# Redesigning a minibinder against a bacterial isoprenyl transferase

The target is a bacterial isoprenyl transferase. The site is a helical stretch at its N-terminus, rich in leucines, tyrosines and basic residues, together with nearby arginines from its C-terminal region. Nothing here is measured: all structures and effects are predicted.

Target sequence: MLIKRLLYYSYEKLLERGVKKNKMPTHLGLILDGNRRYAKEMGYDDLTIGHKLGAKKLDDVLQWCNDLDIKIITIWVFSTENIQRNKEEVEALLNVIQEKIVELTKSPVIKKNGFKIKALGKMDALPDSLKSVIKNAEASTKNNTKHILNIAIGYGGREEIVEAVRKVIREKRVDSIEELANSITTEDITSNLYTNGIPDPDLIIRTSGEIRLSGFLLWQSAYSEFYFCDALWPVFRKIDFFRAIRSYQHRNRRFGR

Starting binder, 63 residues in three helices with loops: MSDDYPDSSDEDFEEVLEFLRPEFQENIDEAYLEELLEDIRKKFPDVTDEDIEALVDIFRSLR

In silico complex, binder last:
Amino acid sequence: MLIKRLLYYSYEKLLERGVKKNKMPTHLGLILDGNRRYAKEMGYDDLTIGHKLGAKKLDDVLQWCNDLDIKIITIWVFSTENIQRNKEEVEALLNVIQEKIVELTKSPVIKKNGFKIKALGKMDALPDSLKSVIKNAEASTKNNTKHILNIAIGYGGREEIVEAVRKVIREKRVDSIEELANSITTEDITSNLYTNGIPDPDLIIRTSGEIRLSGFLLWQSAYSEFYFCDALWPVFRKIDFFRAIRSYQHRNRRFGR
Amino acid sequence: MSDDYPDSSDEDFEEVLEFLRPEFQENIDEAYLEELLEDIRKKFPDVTDEDIEALVDIFRSLR
């Protein structure tokens, strides 16, 4: 019915106005879940179609982040858990990721809006072609200053922490294991994470109705606000995005009001 | 991309009004209301004056 469509449009516009009047998260984390499930629900024979649609959705969300002047966006595109899928699906997913990164380096969203692309994760395990595309994306955007887009690829939070601990141990020069153990601080771990030099995420959004982080930014998210959305990533709407931001803003406004 | 506003079968009419009410009360003023209605006329070219009037009546009920 037309009146319902007008009400939804009005709601989206008023929600956007409310969002714009209030403080933005500086660092937004996104767990882009539901691509595979969406493809299955729509009856696609090729489940990589879900990943391609999800990759297209990212352009919308990056534009929305720019419109709201959100400075840092971290997305999770390939986890250490994804490696456990069958070989053909993993290869297809990595090809979609590669194609999207190439597209991003040429994208008006990235170029016009000044996004610096950074890859986070264990790079040495990725195919050489994907590593090359990542290096090019980082190099071609390194002078962009308006936004940072972190792409977590080959990423797992437990693995990140273990690697940070190893770096701390290699850097410390002490005489005993006991002295070493007593010398390690939370700041030592923090300074050796992939995200060193940027603030922790203020808000993390996960799509597809799962209420857990699955190791996304495990150390960094200790004080993050979390928003769990039922929408599958390929059909994540602008109104879903504004609802998440508005929820975050209401949590930050609870003192005295 | 976000211009598809389907009739929500998961959210009935009253549910939409309850989501809308607090944002309307907090974020609307008369100048913005005029802007919003003009934007609706542009976005939905088949909308009639009767449709706009019905929408305005709903907004009055949200006060």

Each step applies its swaps to the running best and is compared with it.

## 1. S2E/L20I

With S2E/L20I, the binder is predicted to bind about as tightly as the starting design, which remains the running best. Binder position 2 has no steady contact either way. In helix 1, Ile20 keeps leucine's packing against target Tyr11 and adds Leu7, suggesting that either aliphatic shape suits this hydrophobic patch.

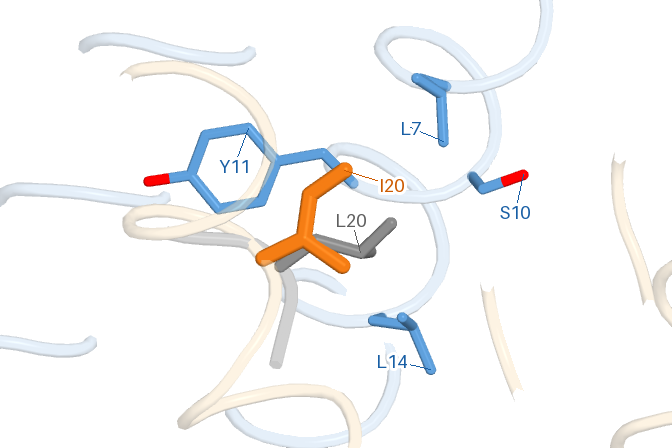
L20I beside target Leu7, Ser10, Tyr11 and Leu14, with the old side chain gray, the new one orange and target residues blue. Here and below, any dashes link polar atoms that lie close in one sampled model; the text goes by what most predictions agree on, which may be fewer bonds.

## 2. F19E/Y32E

Put simply, F19E/Y32E leaves predicted binding much as before, and the running best stands. Binder Glu19 packs against target Tyr11 as phenylalanine does, adding a hydrogen bond to it and a salt bridge to Arg246. In helix 2, Glu32 only grazes target Arg17, losing tyrosine's packing on Leu14 and Arg17 and its hydrogen bond to the Lys13 backbone. Gains and losses may cancel.

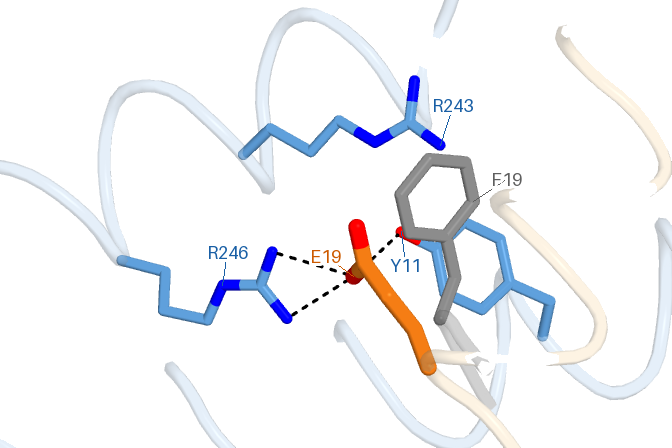
F19E with target Tyr11, Arg243 and Arg246.

## 3. Y32E/D46E

The binder bearing Y32E/D46E is predicted to stick better and becomes the running best. This time binder Glu32 trades the tyrosine contacts for a salt bridge to target Arg17. Loop residue Glu46, one carbon longer than the unengaged aspartate, reaches target Arg5, while binder Glu15 gains a salt bridge to target Arg243. Charge pairing plausibly explains the gain, though neither swap is tested alone.

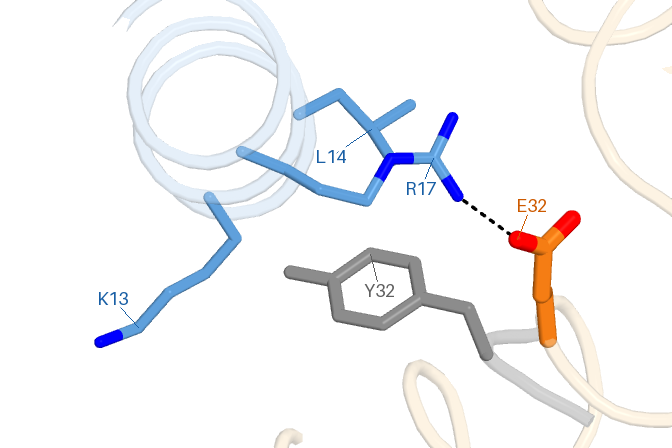
Y32E with target Lys13, Leu14 and Arg17.

## 4. P6D/D39I

P6D/D39I gives about the same computed affinity and is not kept. In the binder's opening loop, Asp6 touches target Met1, where proline has no steady partner. In helix 2, Ile39 still lies against target Tyr9 but cannot make aspartate's hydrogen bond, so that bond appears dispensable here.

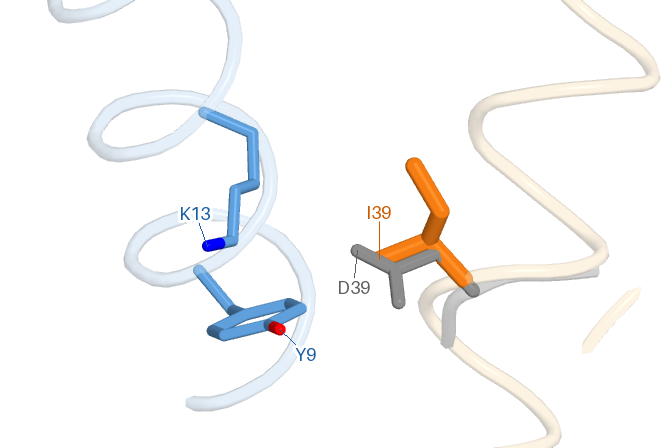
D39I with target Tyr9 and Lys13.

## 5. E15Q/L36I

Put simply, E15Q/L36I makes the modelled binding far weaker, and the pair is dropped. Neutral Gln15 in binder helix 1 loses glutamate's packing and salt bridge with target Arg243. Binder Ile36 keeps leucine's contacts with target Ser10 and Lys13 and adds Leu14. The pose shifts, and binder Asp12 loses its links to target Tyr8, Arg237 and Arg243. Disrupted charge pairing is a likely cause, although the branched isoleucine may contribute.

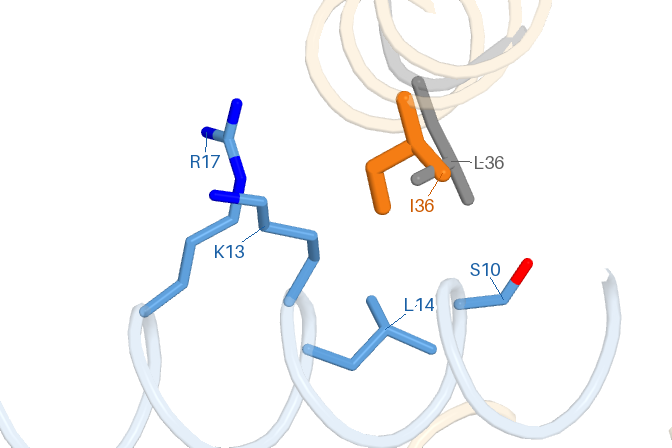
L36I with target Ser10, Lys13, Leu14 and Arg17.

## 6. F13A/F19Q

The binder bearing F13A/F19Q is expected to stick worse than the running best, which stays. Binder Phe13 covers target Lys4, Leu7 and Tyr8, whereas alanine just brushes Leu7. Binder Phe19 spans target Tyr11, Leu14, Leu15 and Arg246, whereas glutamine keeps only Tyr11. Binder Asp12 again loses its polar links. Removing both rings probably buries less surface, but their shares cannot be separated.

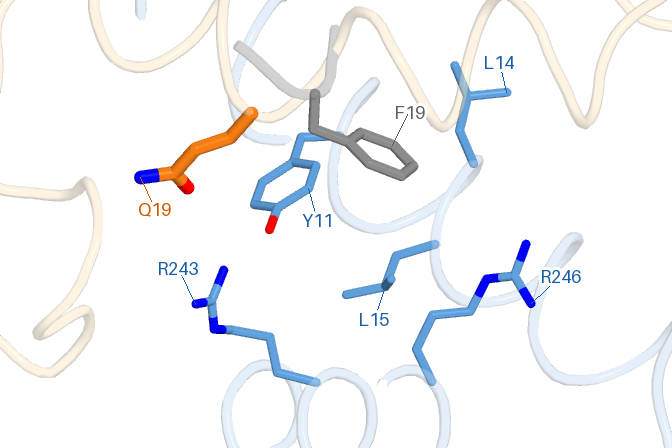
F19Q with target Tyr11, Leu14, Leu15, Arg243 and Arg246.

## 7. I28Q/I40M

With I28Q/I40M, the binder is predicted to bind more loosely, so neither swap carries forward. Binder loop residue 28 loses its faint contact with target Leu14 and Arg17. In helix 2, Met40 keeps isoleucine's packing on target Tyr9 and adds Leu6. These small changes do not clearly explain the result, though a lost salt bridge between binder Glu23 and target Arg17 may matter.

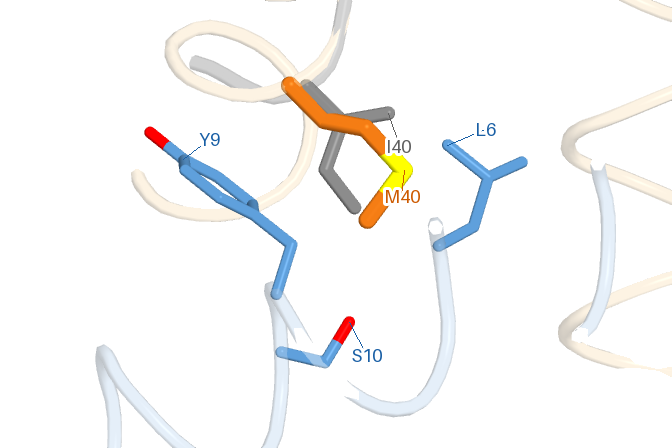
I40M with target Leu6, Tyr9 and Ser10.

## 8. E15S/F44L

Put simply, E15S/F44L makes predicted binding much weaker and is discarded. Binder Ser15 offers target Arg243 a hydrogen bond in place of a salt bridge and packing. Loop residue Leu44 only skims target Arg5 and Leu6, where phenylalanine rests against both and Tyr9. As in step 5, a large drop accompanies loss of the charge at binder position 15, which implicates that charge without isolating it.

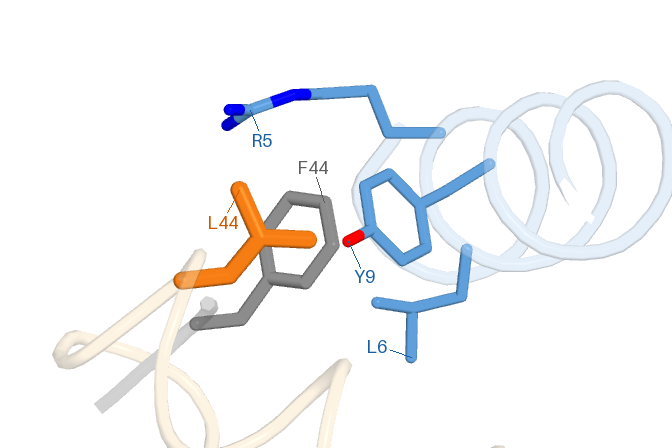
F44L with target Arg5, Leu6 and Tyr9.

## 9. D12Y/D39E

The binder bearing D12Y/D39E sticks worse in the prediction and is set aside. Binder Tyr12 lies against target Arg237 and Arg243 and hydrogen-bonds to Arg237, but gives up aspartate's salt bridges and its bond to Tyr8. Binder Glu39 leaves target Tyr9 for Lys13 and Arg17, while binder Glu23 and Glu32 lose Arg17. The new salt bridges may therefore partly replace existing ones rather than add to them.

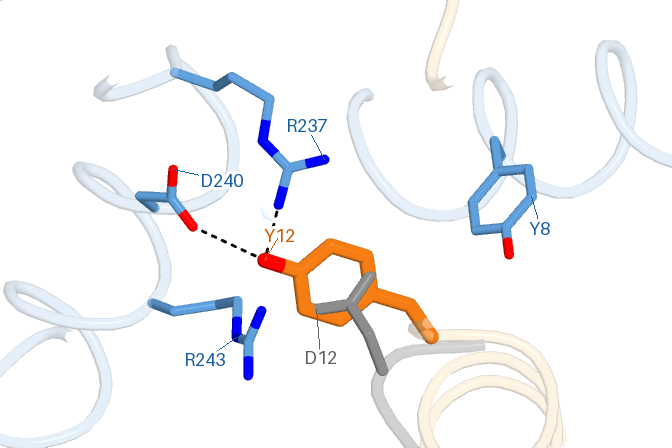
D12Y with target Tyr8, Arg237, Asp240 and Arg243.

## 10. D12R/N27H

D12R/N27H gives looser computed binding, leaving the running best unchanged. Binder Arg12 loses aspartate's salt bridges and scarcely reaches target Tyr8, and binder Glu15 also lets go of target Arg243. Binder His27 loses only asparagine's marginal contact with target Arg17. Together with step 9, this suggests that the target's arginines prefer an acid at binder position 12.

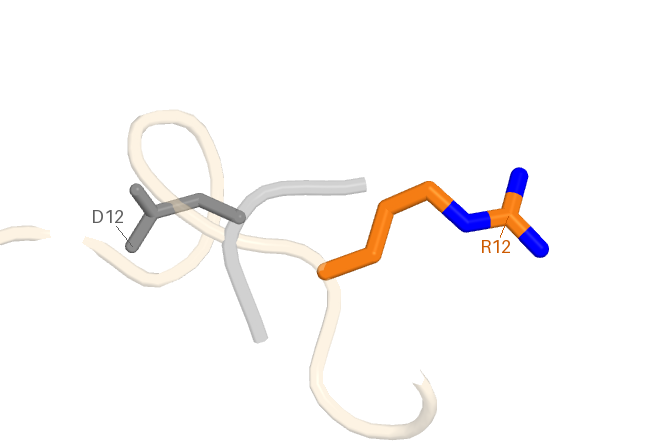
D12R, with the old binder laid onto the new pose and no target residue close enough to draw.

## 11. P22R/F44I

Put simply, P22R/F44I makes the binder stick more tightly in the model, and it becomes the running best. Binder position 22 has no steady contact before or after, though removing proline may steady helix 1. Binder Ile44 keeps only target Tyr9 among phenylalanine's partners. Elsewhere, binder Glu15 gains a hydrogen bond to target Tyr11 and a salt bridge to Arg246, and binder Tyr5 meets target Arg237. The benefit may be indirect and cannot be assigned to either swap.

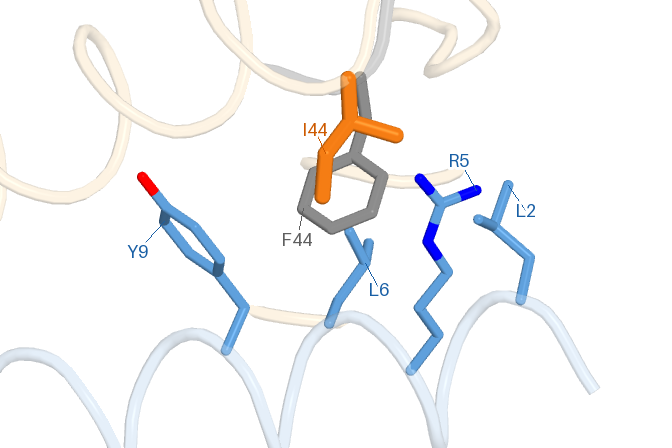
F44I with target Leu2, Arg5, Leu6 and Tyr9.

## 12. F19E/I44V

The binder bearing F19E/I44V is predicted to stick worse and is not adopted. Binder Glu19 bonds to target Tyr11 and Arg246 but abandons Leu14 and Leu15, while binder Glu15 loses Tyr11, Arg243 and Arg246. The smaller binder Val44 touches target Leu6 instead of Tyr9. The glutamates may compete for partners, a cost plausibly absent in step 2, before binder Glu15 has those links. The valine could also be responsible.

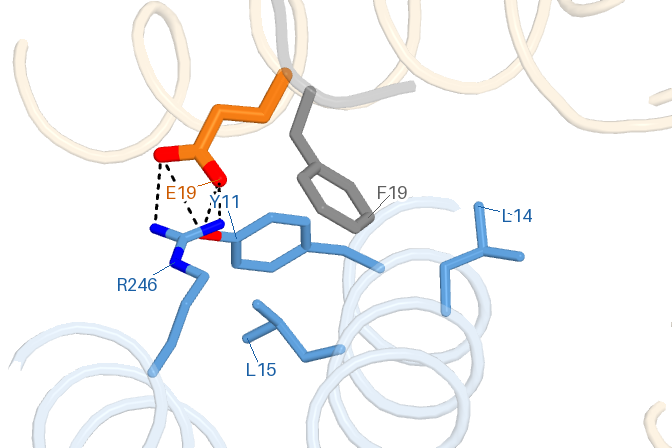
F19E with target Tyr11, Leu14, Leu15 and Arg246.

## 13. D3E/K43G

With D3E/K43G, predicted binding is far looser, and the running best holds. Binder position 3 has no steady contact in either form. In helix 2, glycine removes the lysine chain lying against target Tyr9 and only grazes Tyr8. The pose shifts, breaking links from binder Glu15, Glu23 and Asp39. Lost packing and glycine's tendency to loosen helices are both plausible causes.

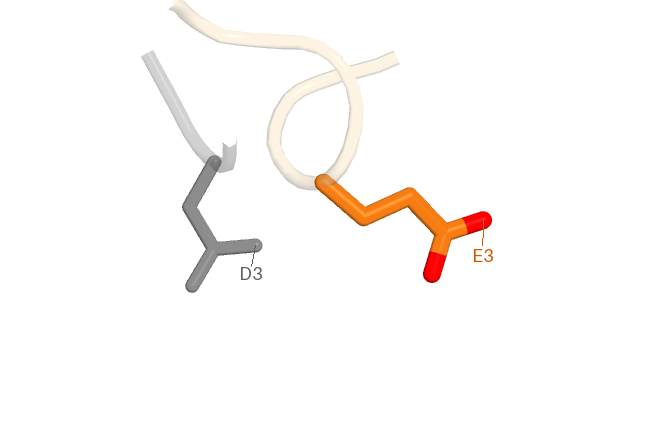
D3E, with no target residue close enough to draw.

## 14. D3E/V47A

Put simply, D3E/V47A leaves expected binding about the same and is not retained. Binder Glu3 again finds no steady partner, and loop residue Ala47 reaches target Leu6 just as valine does. Since D3E appears tolerated here, K43G is the likelier cause of the drop in step 13.

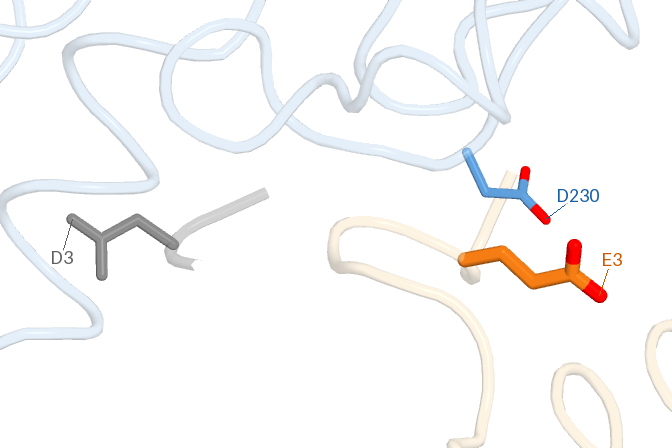
D3E near target Asp230, with the old binder laid onto the new pose.

## 15. D3E/E50A

The binder bearing D3E/E50A is predicted to stick about as well as the running best, which stays. Neither binder position 3 nor position 50, in helix 3, has a steady target contact before or after, consistent with the lack of effect.

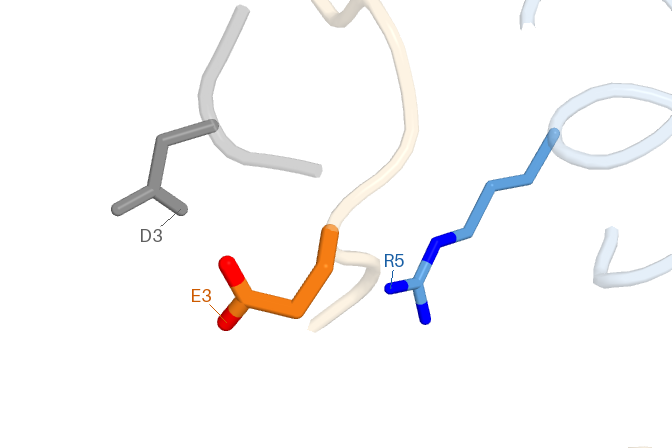
D3E near target Arg5, with the old binder laid onto the new pose.

## The overall best and what the target wants

The overall best comes from step 11 and carries P22R/Y32E/F44I/D46E. It is predicted to bind far better than the start, with a confidently modelled interface.

Final sequence: MSDDYPDSSDEDFEEVLEFLRREFQENIDEAELEELLEDIRKKIPEVTDEDIEALVDIFRSLR

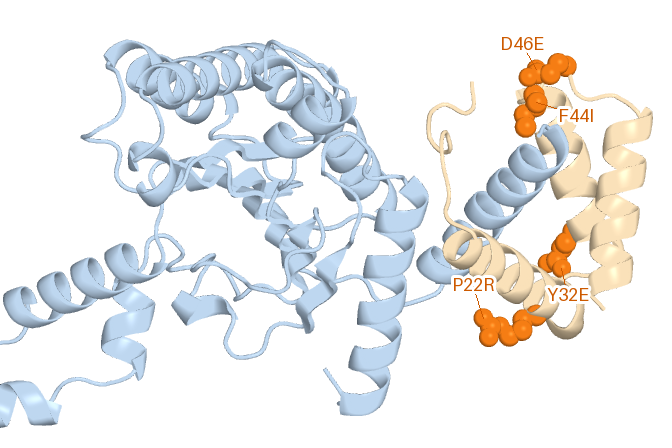
The final complex, with the target pale blue, the binder pale orange and side chains that differ from the start as orange spheres.

The predictions favor hydrophobic cover along the target's N-terminal helical stretch. Binder Phe13, Val16, Leu17, Phe19, Leu20 and Phe24 lie along target Leu7, Tyr8, Tyr11, Leu14 and Leu15. Binder Ile40, Lys43 and Ile44 pack against target Tyr9, while binder Leu55 and Ile58 cover target Ile3 and Leu7.

Around this core, they favor acids that reach the target's arginines: binder Asp12 and Glu15 facing target Arg237, Arg243 and Arg246, binder Glu32 facing target Arg17, and binder Glu46 facing target Arg5. Binder positions 2, 3, 6, 47 and 50 appear tolerant of the swaps tried.

Because the swaps come in pairs, the cautions are inferences. The predictions argue against removing the negative charge at binder position 12 or 15, stripping both rings from 13 and 19, placing glycine at 43, or adding acids that compete for an arginine already paired.